The target is a molybdate ABC transporter substrate-binding protein from Hyphomicrobiales, with this sequence: MNSLRILSGGAAEGLVGRTAPGVTASTGFAVTGTFGAVGDMAAKLRAGEGADIMILTRALIDDLEAEGLVLAGSAVDVGAVPTSVAVRTGDAVPDVSTQEALRAALLAAPALFCPNIETSTAGRHVAAVLSQLGIRQEMEAKLRVHPNGAKAMAALAASGIDGAIGSTQATEILNTPGITLIAHLPEGVGLLTVYTAGVTTKSPHADAARTLIAALAASPVRPELGFEV

We start from this 81-residue minibinder: MPRLSRSAREFLEREIRKILEILKERSDAIKEEIERAMFAYHYSGSEEARRRIIRLRPEYEAVFARIRFLHAILRALKAQS

The two are predicted to dock like this:
Amino acid sequence: MNSLRILSGGAAEGLVGRTAPGVTASTGFAVTGTFGAVGDMAAKLRAGEGADIMILTRALIDDLEAEGLVLAGSAVDVGAVPTSVAVRTGDAVPDVSTQEALRAALLAAPALFCPNIETSTAGRHVAAVLSQLGIRQEMEAKLRVHPNGAKAMAALAASGIDGAIGSTQATEILNTPGITLIAHLPEGVGLLTVYTAGVTTKSPHADAARTLIAALAASPVRPELGFEV
Amino acid sequence: MPRLSRSAREFLEREIRKILEILKERSDAIKEEIERAMFAYHYSGSEEARRRIIRLRPEYEAVFARIRFLHAILRALKAQS
Repeated sequence: MNSLRILSGGAAEGLVGRTAPGVTASTGFAVTGTFGAVGDMAAKLRAGEGADIMILTRALIDDLEAEGLVLAGSAVDVGAVPTSVAVRTGDAVPDVSTQEALRAALLAAPALFCPNIETSTAGRHVAAVLSQLGIRQEMEAKLRVHPNGAKAMAALAASGIDGAIGSTQATEILNTPGITLIAHLPEGVGLLTVYTAGVTTKSPHADAARTLIAALAASPVRPELGFEV
Repeated sequence: MPRLSRSAREFLEREIRKILEILKERSDAIKEEIERAMFAYHYSGSEEARRRIIRLRPEYEAVFARIRFLHAILRALKAQS
């Protein structure tokens, strides 16, 4: 069976999972994906890993296109995702509605789970928010950094730590059982990230790849999964 | 592009990669500022955020045009090797 291989930020994993069966039915291509921090997925392609489709931030897709690794003219925006806050399902819901409330909630929490602060869009932003709130040093001992947002949320769910807080892209929170999205980050520290799909230059399956990309970008389930469209 | 010695190509490639690192840091910073403004505009309707997006997008495109140009030079240097 022909296969479409995806290297994708974790923010699109739920959407790929919901979209793939219909594309397989219409094209005959199996759809397989590796999901993780967007910087890590870009690095895999730069290192020569085979893929047909990249789903990353707009800036990373633009970079790969400039490098000749993503086909010029193939990029399509899939949707935008706000960075958001989660707790374990059933835990008390802290007030995170303002920068001051968020600061207090984070200082009171025994742990903060987030994705990689160098290679993940959400992880870099969480670190920047901690600095902007003036609590980066205070939070250091409580920061629980994981390779990507999906792993960070799974760790939050399994942590057994009452009152622990997580933060990553809304779609990763909603795709993780056992945790509850309680809010987007408040005004002044919010981030709304555009995710973009592109066809790799070396794909032998560009037409099927474009079909999958079109299905992702037109999917009616994107809002349910956490995308703003 | 004129044909260059191996040592000249290697020197240019190193210098271009240094410039690309700087430009990529700048493009990332502009993108992040756009994404913060997009949040503010989308959820609160901030007119100041809308104006910020309009101002920043051409800056992003200008930096990116330079990134594309430098990658084109790197490809031309590789084609000589």

All the structures and effects that follow are computed predictions, not experimental measurements.

Our first mutant is F64->A + R68->Q + H71->E, and we compare it with the reference, meaning the best design so far, here the starting one. If you make these edits, predicted binding goes down sharply. All three sit on the binder's second helix and originally rest against the target's A66, with F64 also reaching target D62 and H71 reaching target E67. The mutant cannot be placed reliably on the target, so we can only infer the cause: alanine gives up a broad ring, and glutamate brings negative charge toward an acidic surface. We keep the reference.

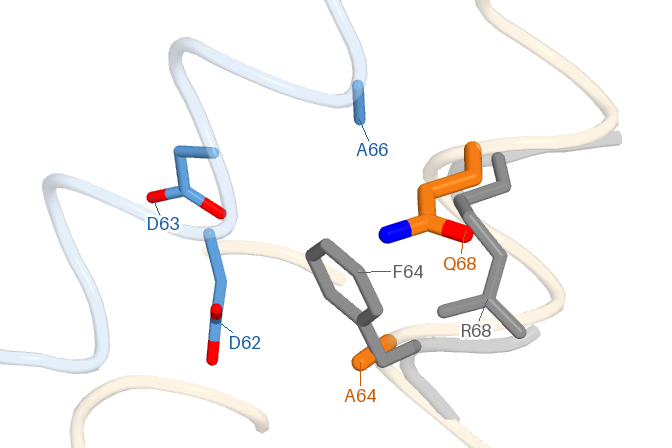
F64->A + R68->Q, overlaid on the reference pose near target D62, D63 and A66, with old side chains in gray, new ones in orange and target residues in blue. These views use one predicted model apiece and draw its polar contacts as dashes; the discussion ignores those that don't recur across predictions.

On the first helix, we have H42->R + Y43->M. The modelled interface after these edits is plausibly much less stable. In the reference, binder H42 lies against target L192, binder Y43 lies against target P82 and hydrogen-bonds to H184, and both hydrogen-bond to target E228. Methionine has neither the ring nor the hydroxyl of tyrosine, which may matter, but the mutant's position is uncertain and we cannot divide the blame.

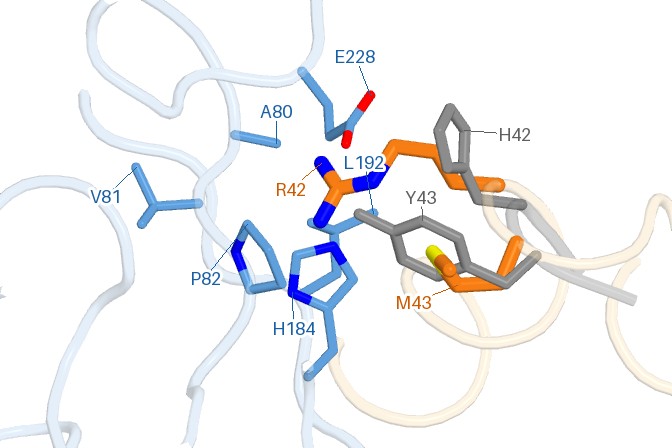
H42->R + Y43->M, overlaid on the reference pose near target P82, H184, L192 and E228.

E35->D + F64->W is likely a large setback. Binder E35 runs along the target strand from L191 to T193, with a backbone-to-backbone hydrogen bond to L192 and a hydrogen bond to T193. Aspartate keeps the charge but has a shorter reach, while tryptophan needs more room beside target D62 and A66. Either could disturb the fit, though we have no dependable structure to check.

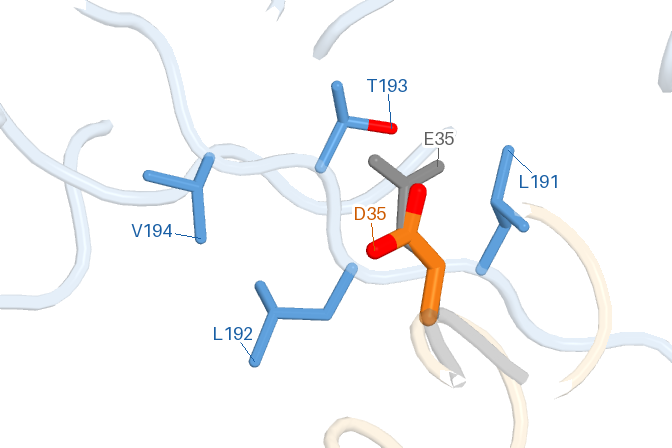
E35->D, overlaid on the reference pose along target L191 to V194.

If you make S44->K + F64->R + R68->M, predicted binding falls a long way. Binder S44 only grazes target E187, while F64 and R68 cover target A66. You might expect new positive charges to suit the target's E187 and D62, but no convincing bound arrangement emerges. Evidently, a nearby opposite charge is no guarantee of a gain.

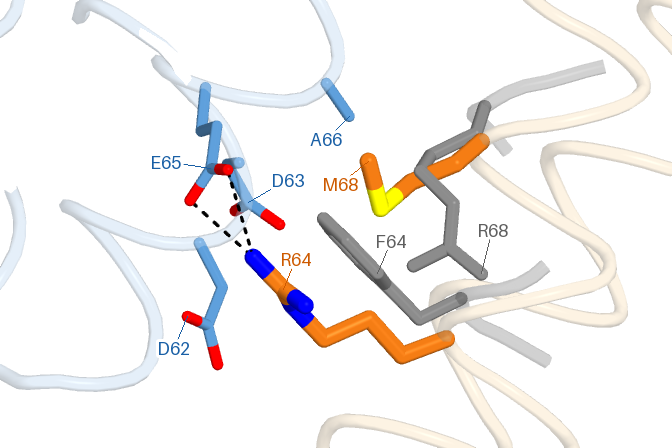
F64->R + R68->M, with target D62, D63, E65 and A66.

Now a single edit, H71->N. The modelled interface is plausibly far less stable. The binder's histidine leans on target A66 and E67, and with asparagine the binder has no well-defined placement. Asparagine is still polar but is smaller, so perhaps it cannot supply the surface that the ring offers.

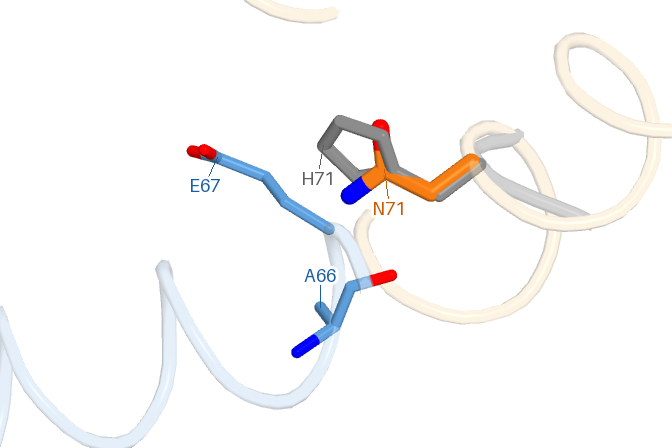
H71->N, overlaid on the reference pose beside target A66 and E67.

M1->L is likely a major setback. This residue sits in a loop at the very start of the binder, and neither methionine nor leucine keeps any consistent contact with the target. The contacts do not explain the result, which is a reason to read the other losses from this reference cautiously.

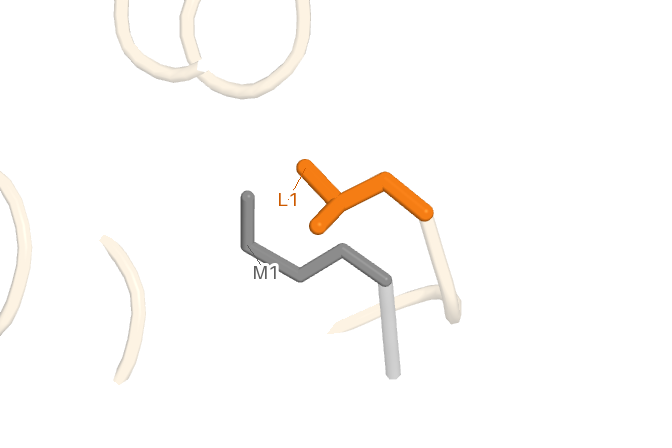
M1->L, with no target residue near enough to draw.

If you make K31->Q, expected binding drops steeply. Binder K31, on the first helix, sits against target A59, and with glutamine the complex becomes uncertain. The edit shortens the side chain and removes its charge, but the lysine has no salt bridge to lose, so the cause stays unclear.

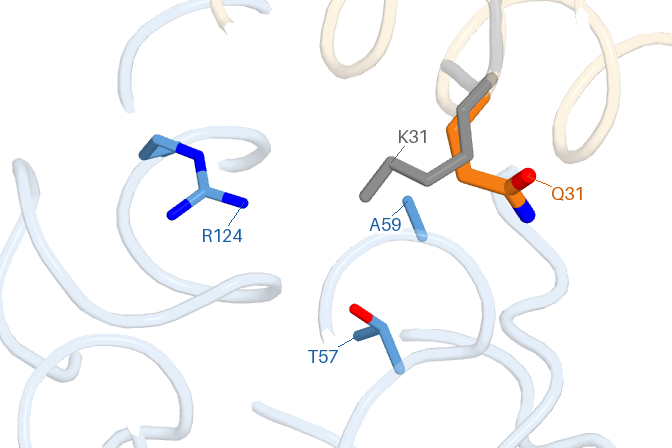
K31->Q, overlaid on the reference pose near target T57, A59 and R124.

Next door is E32->Y, after which the modelled interface is plausibly more stable. The binder's glutamate only skims target H125, A128 and L191. Tyrosine settles against H125 and L191 and hydrogen-bonds to H125, so a ring with a polar tip seems to suit this partly greasy, partly polar patch. Nearby, binder E35 and R36 gain hydrogen bonds to the target backbone, at V194 and G188 respectively. This mutant becomes our reference.

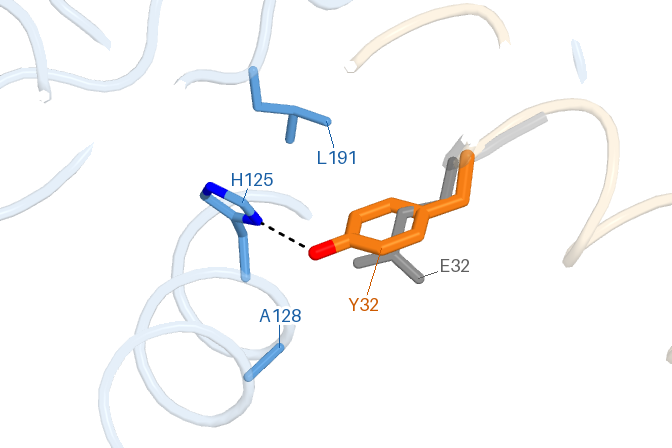
E32->Y, with target H125, A128 and L191.

On that background, K24->R + F64->R is likely a setback. Binder K24 forms a salt bridge with target E67, despite lying near the target's positive R46, whereas arginine hardly engages E67 or D63. At binder position 64, arginine gains a salt bridge to target D63 and a hydrogen bond to the D62 backbone, but gives up phenylalanine's contact with A66. The new polar contacts apparently do not repay the losses, and the reference stands.

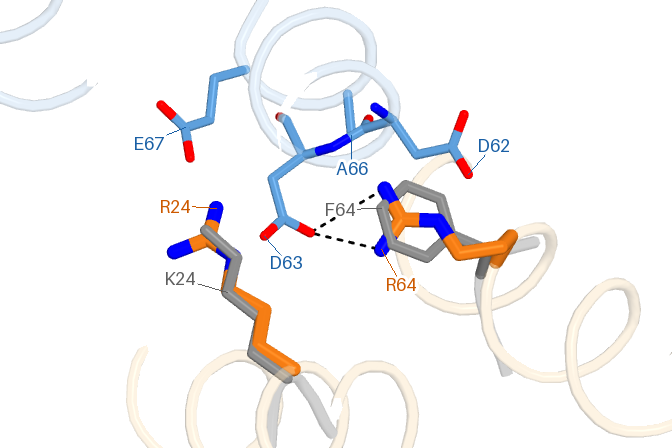
K24->R + F64->R, with target D62, D63, A66 and E67.

If you make K24->Y + Y43->N, predicted binding goes down a great deal. Binder Y24 touches target D63 and trades the salt bridge with E67 for a hydrogen bond. Binder N43 hydrogen-bonds to target E187 but abandons P82, H184 and E228. The whole binder shifts, and its E35 loses the bond to target V194. This is our second large loss involving Y43, which suggests the ring helps seat the binder, although both times it comes with another edit.

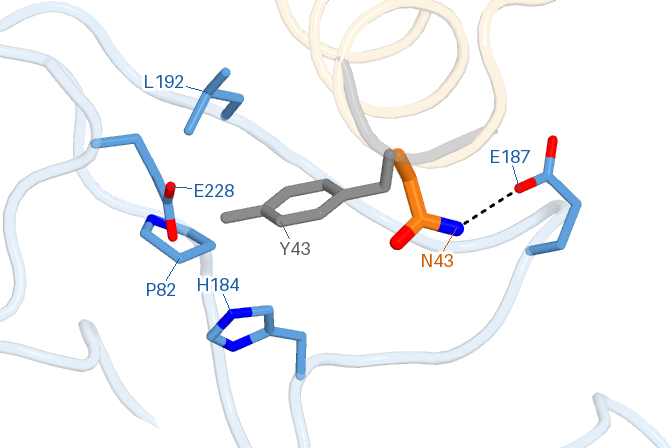
Y43->N, with target P82, H184, E187, L192 and E228.

After M38->W + H71->R, the modelled interface is plausibly much less stable. Binder M38 fits against the target's hydrophobic L192 and V194, and H71 against target A66 and E67. A rigid, bulky tryptophan may not fit where flexible methionine does, or the histidine may be missed again. Without a trustworthy structure for the mutant, both explanations remain open.

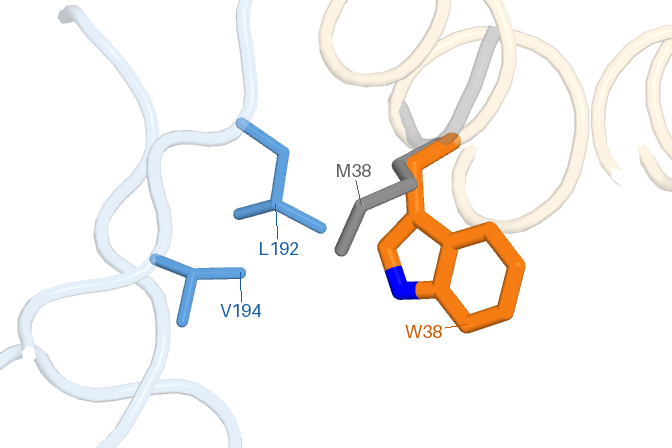
M38->W, overlaid on the reference pose beside target L192 and V194.

S44->L is likely a wash. Leucine makes fuller contact with target E187 than serine does, and binder Y43 picks up target L192. In exchange, binder R36 loses its hydrogen bond to target Q132, and binder F39 comes away from target P82 and L192. The changes seem to cancel, and we keep serine.

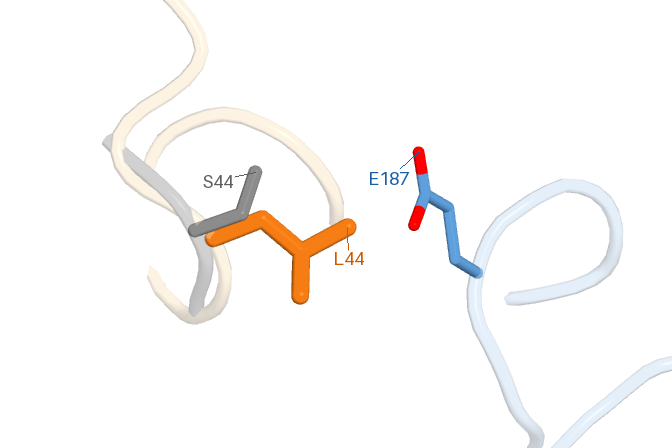
S44->L, with target E187.

If you make K31->Y + F64->M, predicted binding goes up. Binder Y31 lies against target R58 and A59, just as lysine does in the reference. Binder M64 touches only target D62, where phenylalanine also reaches D63 and A66, and binder E35 loses its hydrogen bond to target T193. The contacts, then, do not explain the gain. We carry both edits into the new reference.

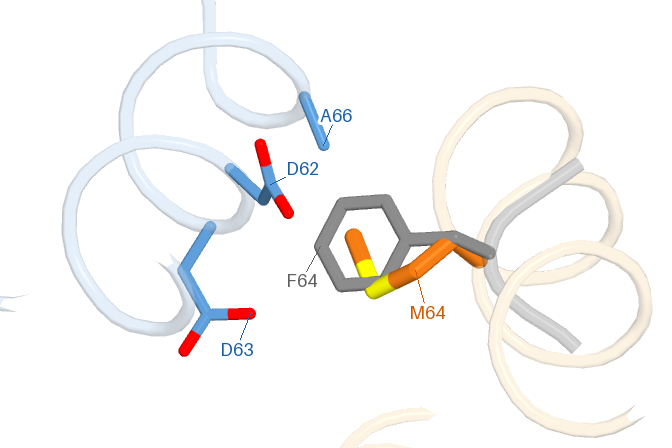
F64->M, with target D62, D63 and A66.

After Y31->M + H42->R + I67->K, the modelled interface is plausibly more stable. Binder M31 keeps the contact with target R58 and A59. Binder R42 stays against target L192 and turns histidine's hydrogen bond with E228 into a salt bridge. On the second helix, I67 scarcely reaches target A66, but K67 forms a salt bridge with target D63. Meanwhile binder K24 switches its salt bridge from target E67 to D63, and binder E35 loses touch with target L191. Better pairing with the target's acids is a reasonable explanation, though no edit is isolated. This is now the reference.

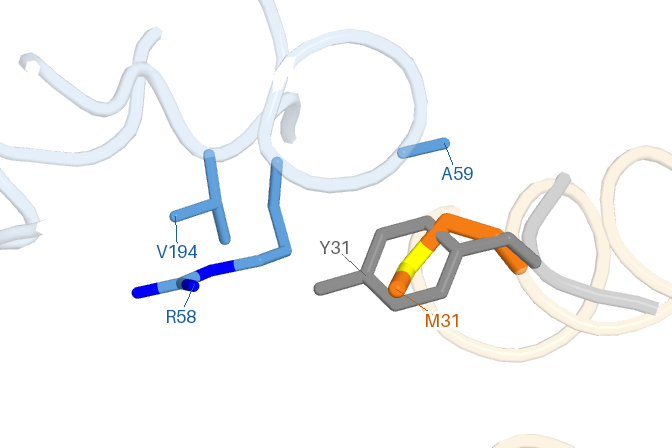
Y31->M, with target R58, A59 and V194.

M38->L + F39->Y likely makes little difference. Binder L38 holds on to target L192 but no longer reaches V194. Binder Y39 keeps phenylalanine's place among target P82, H184 and G190 to L192, and adds a hydrogen bond to the L185 backbone. Both edits largely preserve the hydrophobic contact, which may be why so little changes. Neither is carried forward.

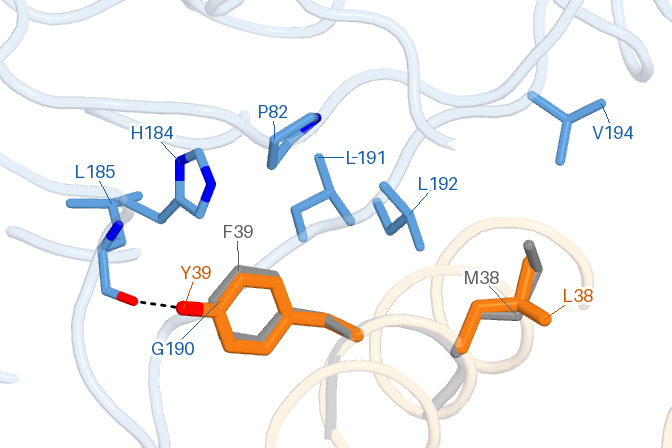
M38->L + F39->Y, with target P82, H184, L185, G190 to L192 and V194.

If you make R36->W + F39->L + R68->Y, predicted binding goes down. Binder W36 spreads over target H125, Q132, G188, V189 and L191, but lacks arginine's hydrogen bonds to Q132 and the G188 backbone. Binder L39 falls short of target P82 and H184, while Y68 keeps target A66 and adds a hydrogen bond to E65. Binder Y43 also loosens from target P82 and E228, and E35 loses its bond to target V194. The added surface apparently cannot make up for these losses.

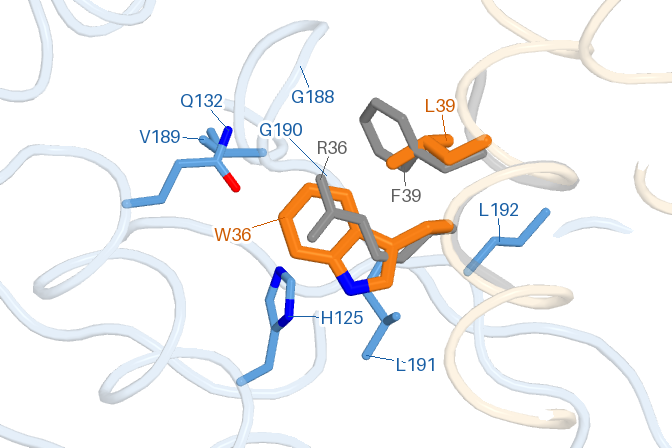
R36->W + F39->L, with target H125, Q132 and G188 to L192.

After E35->L + F39->Q + H71->K, the modelled interface is plausibly far less stable. Binder L35 retains the backbone pairing with target L192, but loses the hydrogen bond to V194. Binder Q39 lets go of target P82 and H184, and Y43 also leaves P82. Binder K71 does gain a salt bridge with target E67. Perhaps the trouble is a nonpolar group where a hydrogen bond belongs, together with a polar one among the target's leucines.

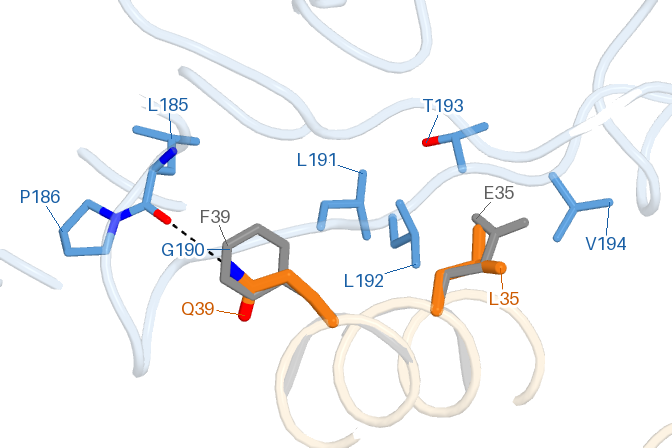
E35->L + F39->Q, with target L185, P186 and G190 to V194.

F39->Y on its own is likely a wash. The ring stays against target H184 and G190 to L192, gaining the hydrogen bond to the L185 backbone but losing contact with P82. Since the result is much the same with or without M38->L, that edit seems roughly neutral too. We keep phenylalanine.

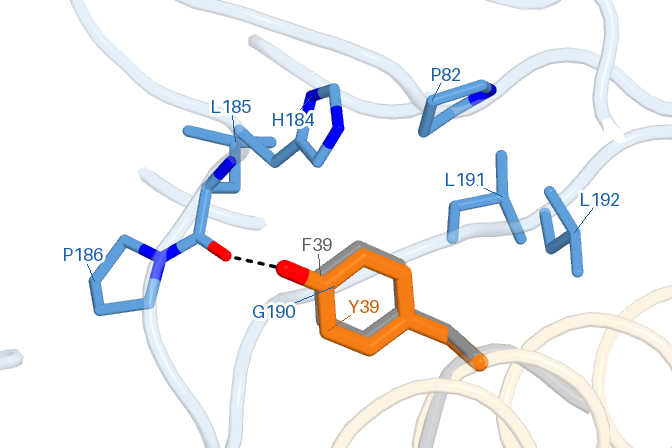
F39->Y, with target P82, H184 to P186 and G190 to L192.

Our best design overall therefore carries K31->M + E32->Y + H42->R + F64->M + I67->K. It is predicted to bind far better than the start, its interface is modelled with confidence, and it reads: MPRLSRSAREFLEREIRKILEILKERSDAIMYEIERAMFAYRYSGSEEARRRIIRLRPEYEAVMARKRFLHAILRALKAQS

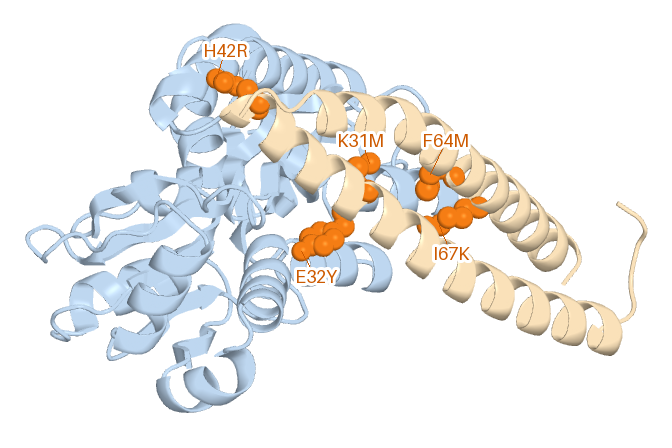
The whole final complex, with the target in pale blue, the binder in pale orange and the side chains that differ from the start as orange spheres.

So what does this target want? On the binder's first helix, the predictions favor tyrosine at 32 against target H125 and L191, the only gain we can assign to a single edit. They favor aromatic rings near target P82 and H184, with phenylalanine or tyrosine at 39 and tyrosine at 43, and methionine or leucine at 38 against target L192. They also favor keeping binder E35 and R36, which hydrogen-bond to the target backbone.

Around that core, judging from combined edits, the predictions favor positive charges that actually reach the target's acids: arginine at binder position 42 for E228, and lysines at 24 and 67 for D63. Methionine serves at 31, against target R58 and A59, and at 64, against target D62, while binder H71 is best left beside target A66 and E67. They disfavor designs that strip the ring from 39 or 43, replace E35, or put tryptophan at 38, and they show that an extra hydrogen bond or salt bridge need not help when established contacts are lost along the way.